# Designing a minibinder against replication factor A protein 3

The target is replication factor A protein 3 from Mucoromycotina, the small subunit of a complex that binds single-stranded DNA. The site is a largely hydrophobic helical surface near its C-terminus, bordered by strands and charged loops.

Target sequence: MEKPTPRINSGLRQKYIDKTVRLTGKVVSFTGESALVESSDGGQIIIKTNRDTTWGTSYVELIGRVEKDFTFTEFSSINLGENIDLKLVDKVVEYGQKYPDLFE

Starting binder, 84 residues: MSKKEEEFLEELTAFLMKVFKENGIKVKEKRLKRVINVGAKLLGDEPLAFIMFVLLTHGLEKPSKKVLKEVKKYAKKYEKILKQ

The predicted pose of the binder on its target:
């Protein structure tokens, strides 16, 4: 049975080591091979970017794997634009943990 | 975002304003639109989860059976719009 990809923030990385997850955040910096993204709980995460990644907006949603060193390997991304309330994003993460059958 | 999607989100906004009023939940329309915008961007491919997220963020955890029936209708309509 295929399960939806869970949505996490920086604080949930321990729970999802070696798992494929969704991560929404604000791009802090980008150097082509890596990036720093502020997740919805305010924690900053080092992203190992996909070779073809180009982020055209300040806010992105990433699908990728949480590594044992708490970095995040990106598989794909979606541009979310400039008008994202990260506190509301963190509510999506919270409700995904509280109501997994509805949001996962 | 397409014109049909914009029209749908306005219809959804009006419906949810009515639902919140009927449930004694005081909501400003601008704030509701902000929550709907975030929900559409993050949960739009899961329309039922999207609308339930909007209800939950405003404290409506146990909507009536009538409200749930309407929410499911809006979710199906959004799903059809997204398939275009």
């Amino acid at each position: 049975m295929e399960k939806p990809t869970p949505r996490i923030n920086s604080g949930l990385r321990q729970k999802y080591i070696d798992k494929t997850v969704r991560l929404t955040g604000k791009v802090v910096s980008f150097t082509g091979e890596s990036a720093l993204v502020e997740s919805s709980d305010g924690g900053q995460i080092i992203i190992k970017t996909n070779r073809d990644t180009t982020w055209g907006t300040s806010y992105v949603e990433l699908i990728g794997r949480v590594e044992k060193d708490f970095t995040f390997t990106e598989f794909s991304s979606i541009n979310l634009g400039e008008n994202i309330d990260l506190k509301l994003v963190d509510k999506v993460v919270e409700y995904g943990q509280k109501y997994p059958d509805l949001f996962e | 975002m397409s014109k049909k999607e914009e029209e749908f989100l306005e219809e959804l906004t009006a419906f949810l304003m009515k639902v919140f009023k009927e449930n004694g939940i005081k909501v400003k329309e601008k704030r509701l639109k902000r929550v709907i915008n975030v929900g559409a961007k993050l949960l739009g491919d899961e329309p039922l989860a999207f609308i339930m997220f909007v209800l939950l963020t405003h404290g409506l955890e146990k909507p009536s059976k009538k409200v749930l029936k309407e929410v499911k209708k809006y979710a199906k309509k959004y799903e059809k719009i997204l398939k275009q």

Every structure here, and every gain or loss in binding, is a computational estimate rather than a measurement.

Initially, the binder's second helix lays Val35, Val38, Leu42 and Leu43 against target Leu88, Val89, Val92 and Phe103. Its third helix covers target Tyr95, Tyr99, Leu102 and Phe103. In the connecting loop, Asp45 and Glu46 pair with target Arg22 and Arg7. Each round makes substitutions in the incumbent, the best binder so far, and is judged against it.

## The hydrophobic faces of helices 2 and 3

In round 1, Val35→Ala + Leu56→Ile + Tyr74→Lys + Lys83→Ala renders the binder less potent at binding the target, by prediction. Ala35 only grazes target Leu88, where valine packed. Leu56 touched target Tyr95, Tyr99 and Phe103 and hydrogen-bonded to Tyr95 through its backbone, whereas isoleucine keeps only the Tyr95 packing. The salt bridge from binder Glu46 to target Arg7 also goes. Positions 74 and 83 make no lasting contact either way. Thinner hydrophobic packing is a plausible cause, though no one substitution can be blamed.

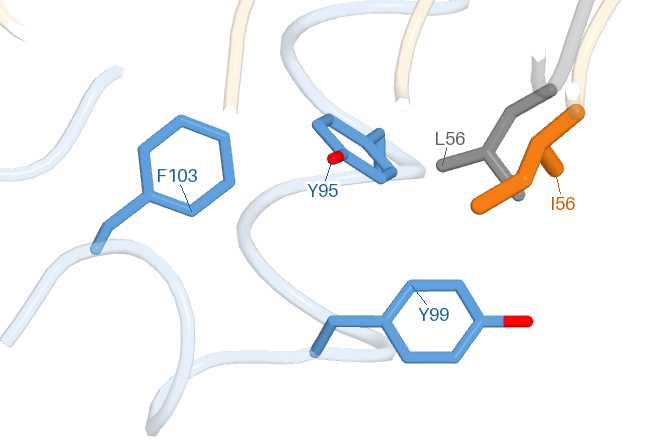
Leu56→Ile beside target Tyr95, Tyr99 and Phe103, with the old side chain gray, the new one orange and target residues blue. Here and below, any dashes link polar atoms that lie close in one sampled model; the discussion ignores those that don't recur across predictions.

If Phe53→Tyr were made, as in round 2, binding would probably be severely compromised. Binder Phe53, on helix 3, nestles among target Lys91, Val92, Tyr95 and Phe103, and with tyrosine there is no reliable model of the complex. The only addition is a hydroxyl, which suggests that this spot lacks either room or a hydrogen-bonding partner for it.

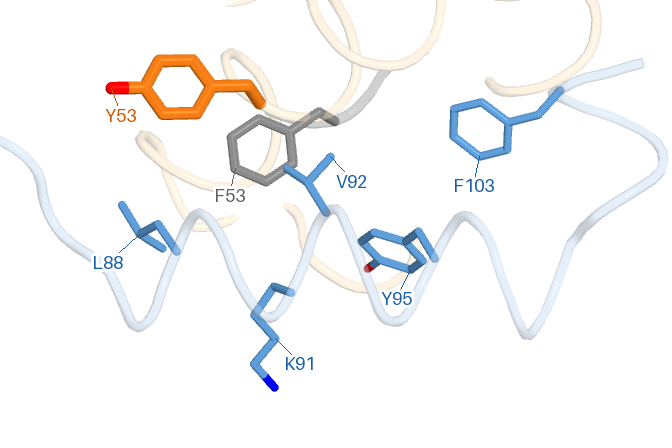
Phe53→Tyr among target Leu88, Lys91, Val92, Tyr95 and Phe103.

Within the binder, round 3's Leu42→Tyr change sharply decreases predicted affinity. Leu42, on helix 2, rests against target Val89 while its backbone hydrogen-bonds to target Arg7. The variant cannot be placed with confidence. Tyrosine has the same backbone groups, so I suspect its long, rigid side chain fits poorly where leucine sat.

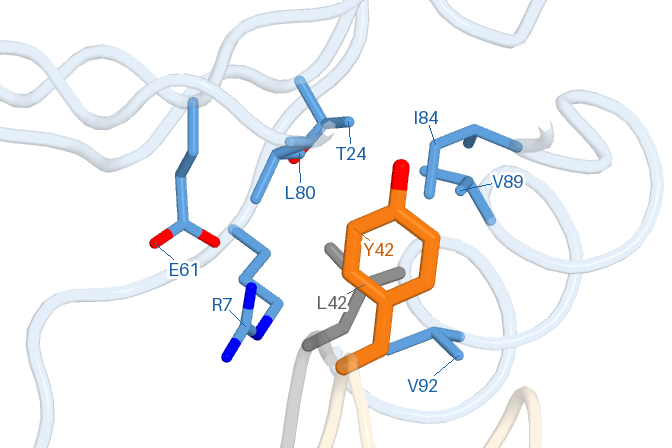
Leu42→Tyr with target Arg7, Val89 and Val92 among the surrounding residues.

With Leu43→Phe + Glu46→Asp + Phe53→Trp + Leu56→Arg in round 4, the modelled binder appears to bind less tightly. Its placement is uncertain, so only the old contacts can guide us. Binder Leu43 and Phe53 both touch target Val92 and Phe103, and enlarging both could crowd that patch. Aspartate also shortens the reach toward target Arg7, and arginine brings charge to an aromatic surface. Any of these might contribute.

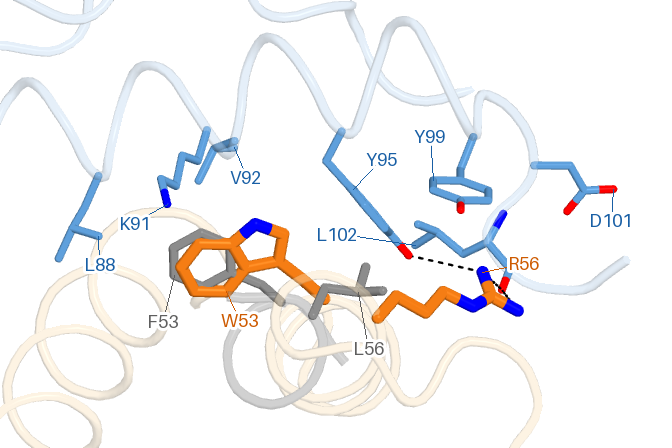
Phe53→Trp + Leu56→Arg near target Lys91, Val92, Tyr95 and Tyr99.

Adding Asp45→Glu + Glu46→Gln + Ala49→Phe + Leu56→Phe in round 5 should make binding much weaker. Again, no dependable binding mode emerges. The loop substitutions alter both acids that paired with target arginines, lengthening one and neutralizing the other. Binder Ala49 and Leu56 already reach target Phe103, so two new rings may be more than that space holds.

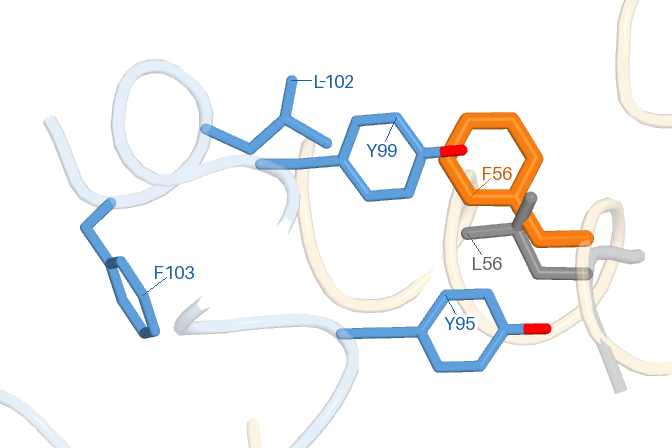
Leu56→Phe beside target Tyr95, Tyr99, Leu102 and Phe103.

## Helix 2 beside target Asp85 and Leu88

What Arg34→Val does in round 6, basically, is give predicted binding a large boost. Arg34 had no stable contact with the target, and valine merely brushes target Leu88. The new interactions lie elsewhere: binder Arg31 forms a salt bridge with target Asp85, and binder Leu48 packs against target Leu102. Perhaps removing a long, charged side chain lets the helices settle better, since valine's own contact hardly explains the gain. This variant becomes the incumbent.

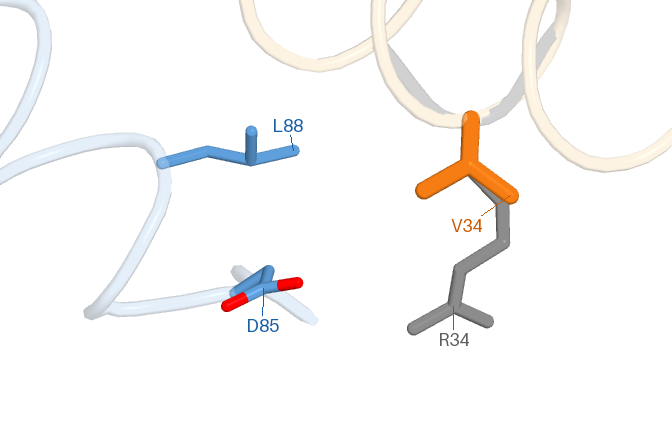
Arg34→Val near target Asp85 and Leu88.

## Helix 3 and the target's aromatic residues

In round 7, Phe53→Met is predicted to render the binder far less potent at binding the target. The ring's contacts with target Lys91, Val92, Tyr95 and Phe103 give way to a complex too uncertain to interpret. Methionine is hydrophobic, but flexible and without a flat face. Taken with the tyrosine result, this suggests that the position needs the right shape as well as a nonpolar surface.

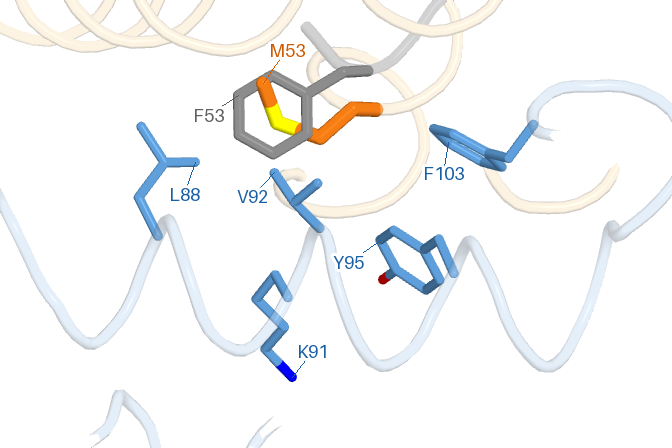
Phe53→Met among target Leu88, Lys91, Val92, Tyr95 and Phe103.

If round 8's Leu56→Trp were made, binding would probably be compromised. Tryptophan keeps target Tyr95 and Tyr99 and reaches Lys91 and Glu94, but gives up Phe103 and the backbone hydrogen bond to Tyr95. Binder Phe53 also loses target Phe103, and binder Thr57 loses target Tyr95. The bulky ring seems to gain peripheral contacts at the expense of its neighbors' packing.

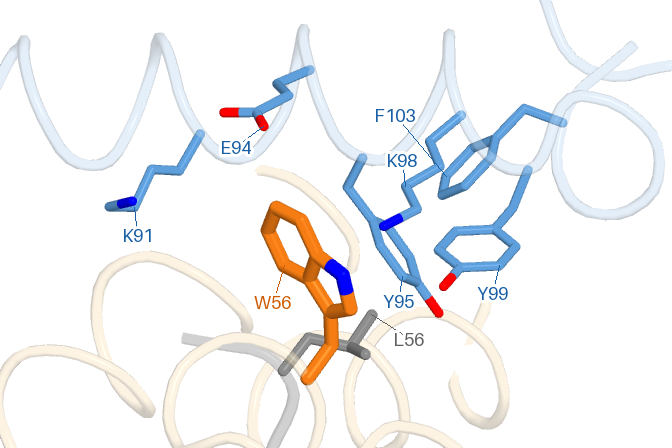
Leu56→Trp with target Lys91, Glu94, Tyr95, Lys98, Tyr99 and Phe103.

Within the binder, the Leu56→Lys change of round 9 greatly decreases computed affinity. Lysine still lies along target Tyr95 and Tyr99, but loses Phe103 and the backbone hydrogen bond. The interface rearranges: binder Leu42 picks up target Val92, and the backbones of binder Ala49 and Phe53 hydrogen-bond to target Tyr95. Meanwhile, binder Leu48 and Met52 release target Leu102, and Phe53 releases target Phe103. The new bonds apparently cannot make up for that lost hydrophobic packing.

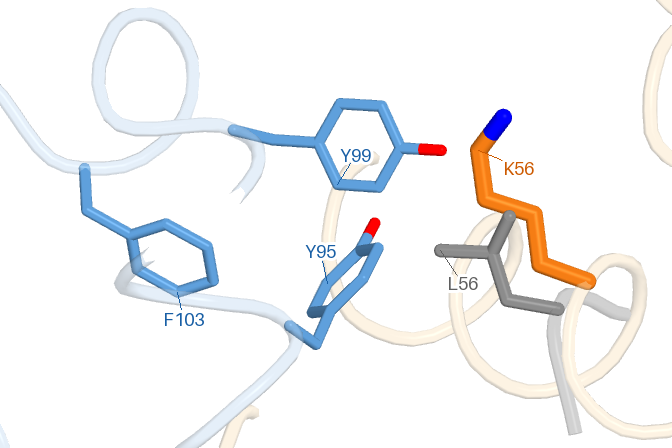
Leu56→Lys beside target Tyr95, Tyr99 and Phe103.

## The connecting loop and the rim

With Glu46→Trp in round 10, the binder appears to bind less tightly in the model. This loop position trades its salt bridge with target Arg7 for packing against target Pro4, Leu102, Phe103 and Glu104. Binder Leu48 also loses target Leu102. As with tryptophan at 56, a big ring touches more residues while apparently disrupting a nearby contact.

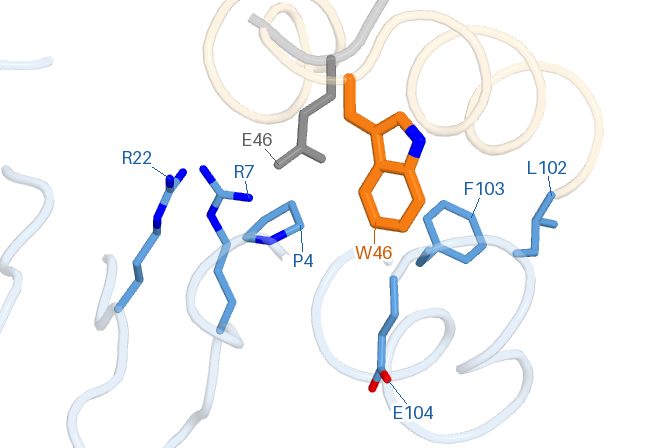
Glu46→Trp with target Pro4, Arg7, Arg22, Leu102, Phe103 and Glu104.

Adding Lys41→Thr + Leu56→Met + Thr57→Ala + Glu79→Lys in round 11 should make binding tighter. Met56 preserves leucine's contacts with target Tyr95, Tyr99 and Phe103, including the backbone hydrogen bond, as might suit a flexible, uncharged side chain of similar size. Lys41 had hydrogen-bonded to the backbone of target Leu80 and packed on Ile84, while threonine just skims Leu80. Ala57 lightly touches target Lys91 and Tyr95, in place of threonine's firmer Tyr95 contact. Position 79 stays out of the interface. These contacts don't explain the gain, and no single substitution can claim it. All four enter the incumbent.

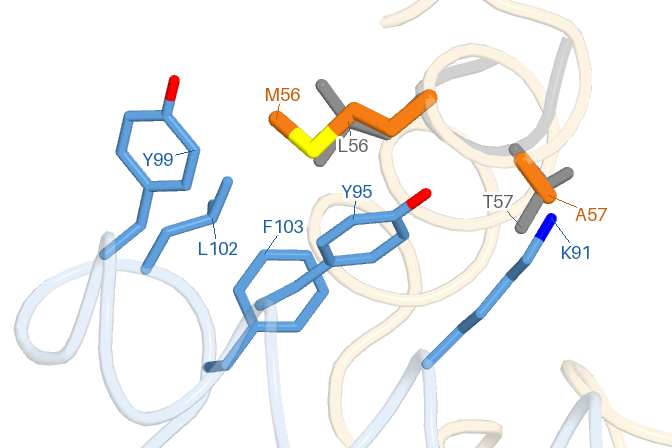
Leu56→Met + Thr57→Ala near target Lys91, Tyr95, Tyr99, Leu102 and Phe103.

What Glu46→Lys does in round 12 is boost predicted binding. In the current incumbent, Glu46 no longer holds target Arg7 or any other steady partner. Lysine packs against Glu104, the target's C-terminal residue, and forms a salt bridge with it. The charge reversal probably works because it turns an idle acid into a partner for an acidic neighbor. Lys46 is carried forward.

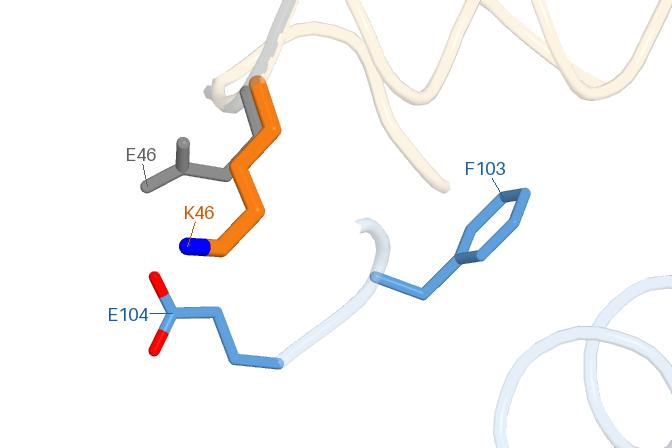
Glu46→Lys beside target Phe103 and Glu104.

## Across both contact helices

In round 13, Val34→Leu + Leu42→Asp + Met52→Ile + Met56→Tyr is expected to render the binder much less potent at binding the target. No trustworthy arrangement is found for the pair. Aspartate is a natural suspect, since it puts a charge where leucine covered target Val89. However, the binder side chains facing target Leu88, Leu102 and the aromatic cluster also change shape, so the cause stays open.

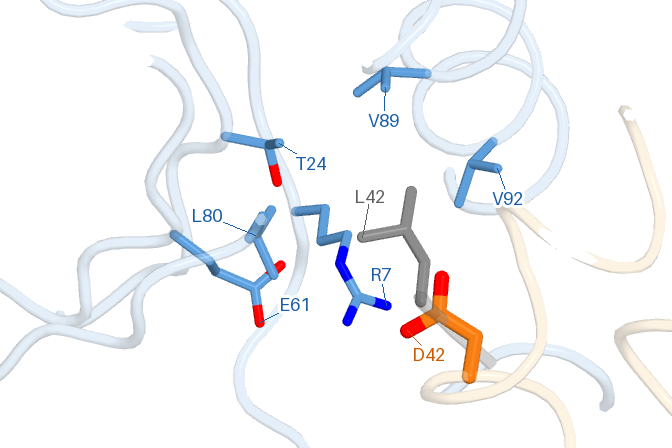
Leu42→Asp, with the variant laid onto the earlier design's pose, near target Arg7, Glu61, Val89 and Val92.

If Arg31→Glu + Val34→Lys + Ala57→Asp + Leu68→Met were made, as in round 14, binding would probably be compromised. Glu31 loses arginine's salt bridge to target Asp85, as expected for like charges, and Lys34 loses valine's light touch on target Leu88. Asp57 does gain a salt bridge to target Lys91, while position 68 makes no steady contact before or after. The new ion pair seems insufficient to offset the other changes, which include restoring a long, positive side chain at 34.

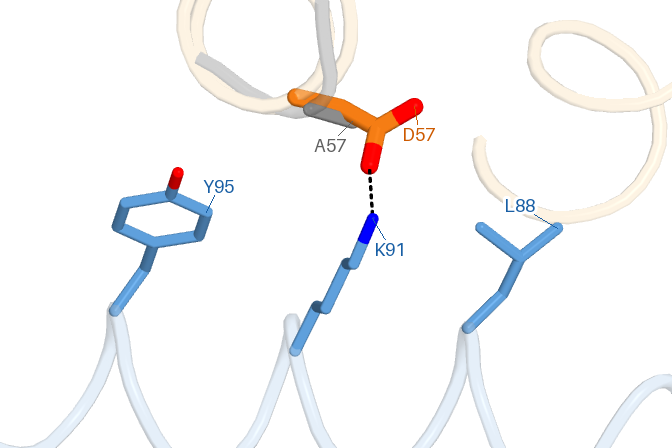
Ala57→Asp near target Leu88, Lys91 and Tyr95.

Within the binder, round 15's Val38→Ala + Leu42→Glu + Lys46→Gln + Phe53→Leu steeply decreases predicted affinity. The bound orientation becomes unclear. Chemically, alanine offers less surface to target Leu88, glutamate brings charge toward target Val89, and glutamine cannot form the salt bridge with target Glu104. Leucine replaces a ring that by now touches target Leu88 as well as Lys91, Val92, Tyr95 and Phe103. This round cannot separate those effects.

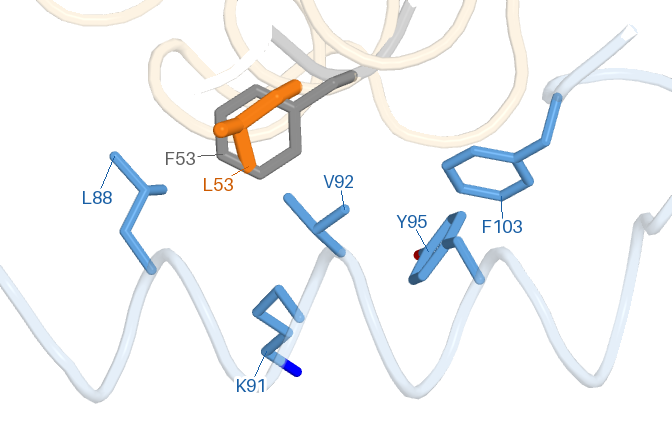
Phe53→Leu, one of the round's substitutions, among target Leu88, Lys91, Val92, Tyr95 and Phe103.

With Phe53→Leu alone in round 16, the modelled binder appears to bind far less tightly. Leucine still reaches target Leu88, Val92 and Tyr95, but misses Lys91 and Phe103, so it seems too small to span the site. This substitution is costly by itself, although that does not clear the other three in round 15.

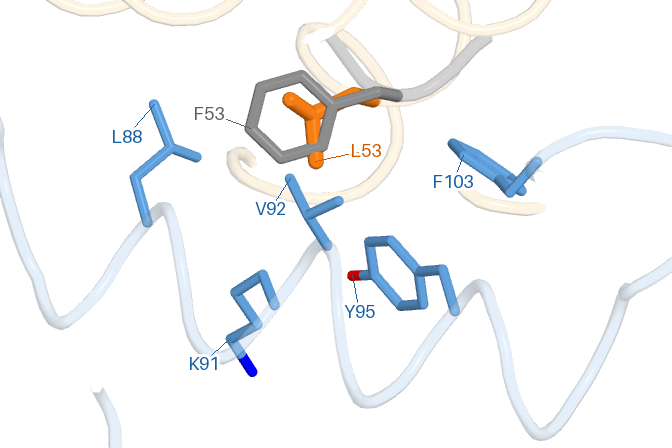
Phe53→Leu on its own among target Leu88, Lys91, Val92, Tyr95 and Phe103.

## The whole interface

The best design overall comes from round 12 and carries Arg34→Val + Lys41→Thr + Glu46→Lys + Leu56→Met + Thr57→Ala + Glu79→Lys. It is predicted to bind far better than the starting binder, with a confidently modelled interface that also includes a hydrogen bond from binder Glu61 to target Tyr99.

Final sequence: MSKKEEEFLEELTAFLMKVFKENGIKVKEKRLKVVINVGATLLGDKPLAFIMFVLMAHGLEKPSKKVLKEVKKYAKKYKKILKQ

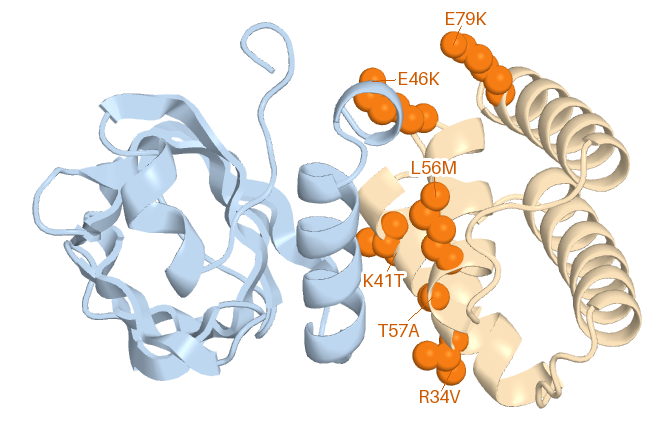
The final complex, with the target pale blue, the binder pale orange and side chains that differ from the start shown as orange spheres.

The predictions favor a closely fitted hydrophobic center. Binder position 53 wants phenylalanine, spanning target Leu88 to Phe103, and tyrosine, methionine and leucine each fare far worse. Position 56 suits leucine or methionine against target Tyr95, Tyr99 and Phe103. Leucine is favored at 42 beside target Val89, though only tyrosine was tried there in isolation. Binder Val35, Val38, Leu43, Leu48, Ala49 and Met52 complete the nonpolar surface, with their individual importance untested.

At the rim, the predictions favor valine over arginine at binder position 34, and positive charges facing the target's acids: Lys46 for Glu104 and, on less direct evidence, Arg31 for Asp85. They argue against tryptophan at 46 or 56, lysine at 56, and new contacts gained at the cost of packing on target Leu102 and Phe103.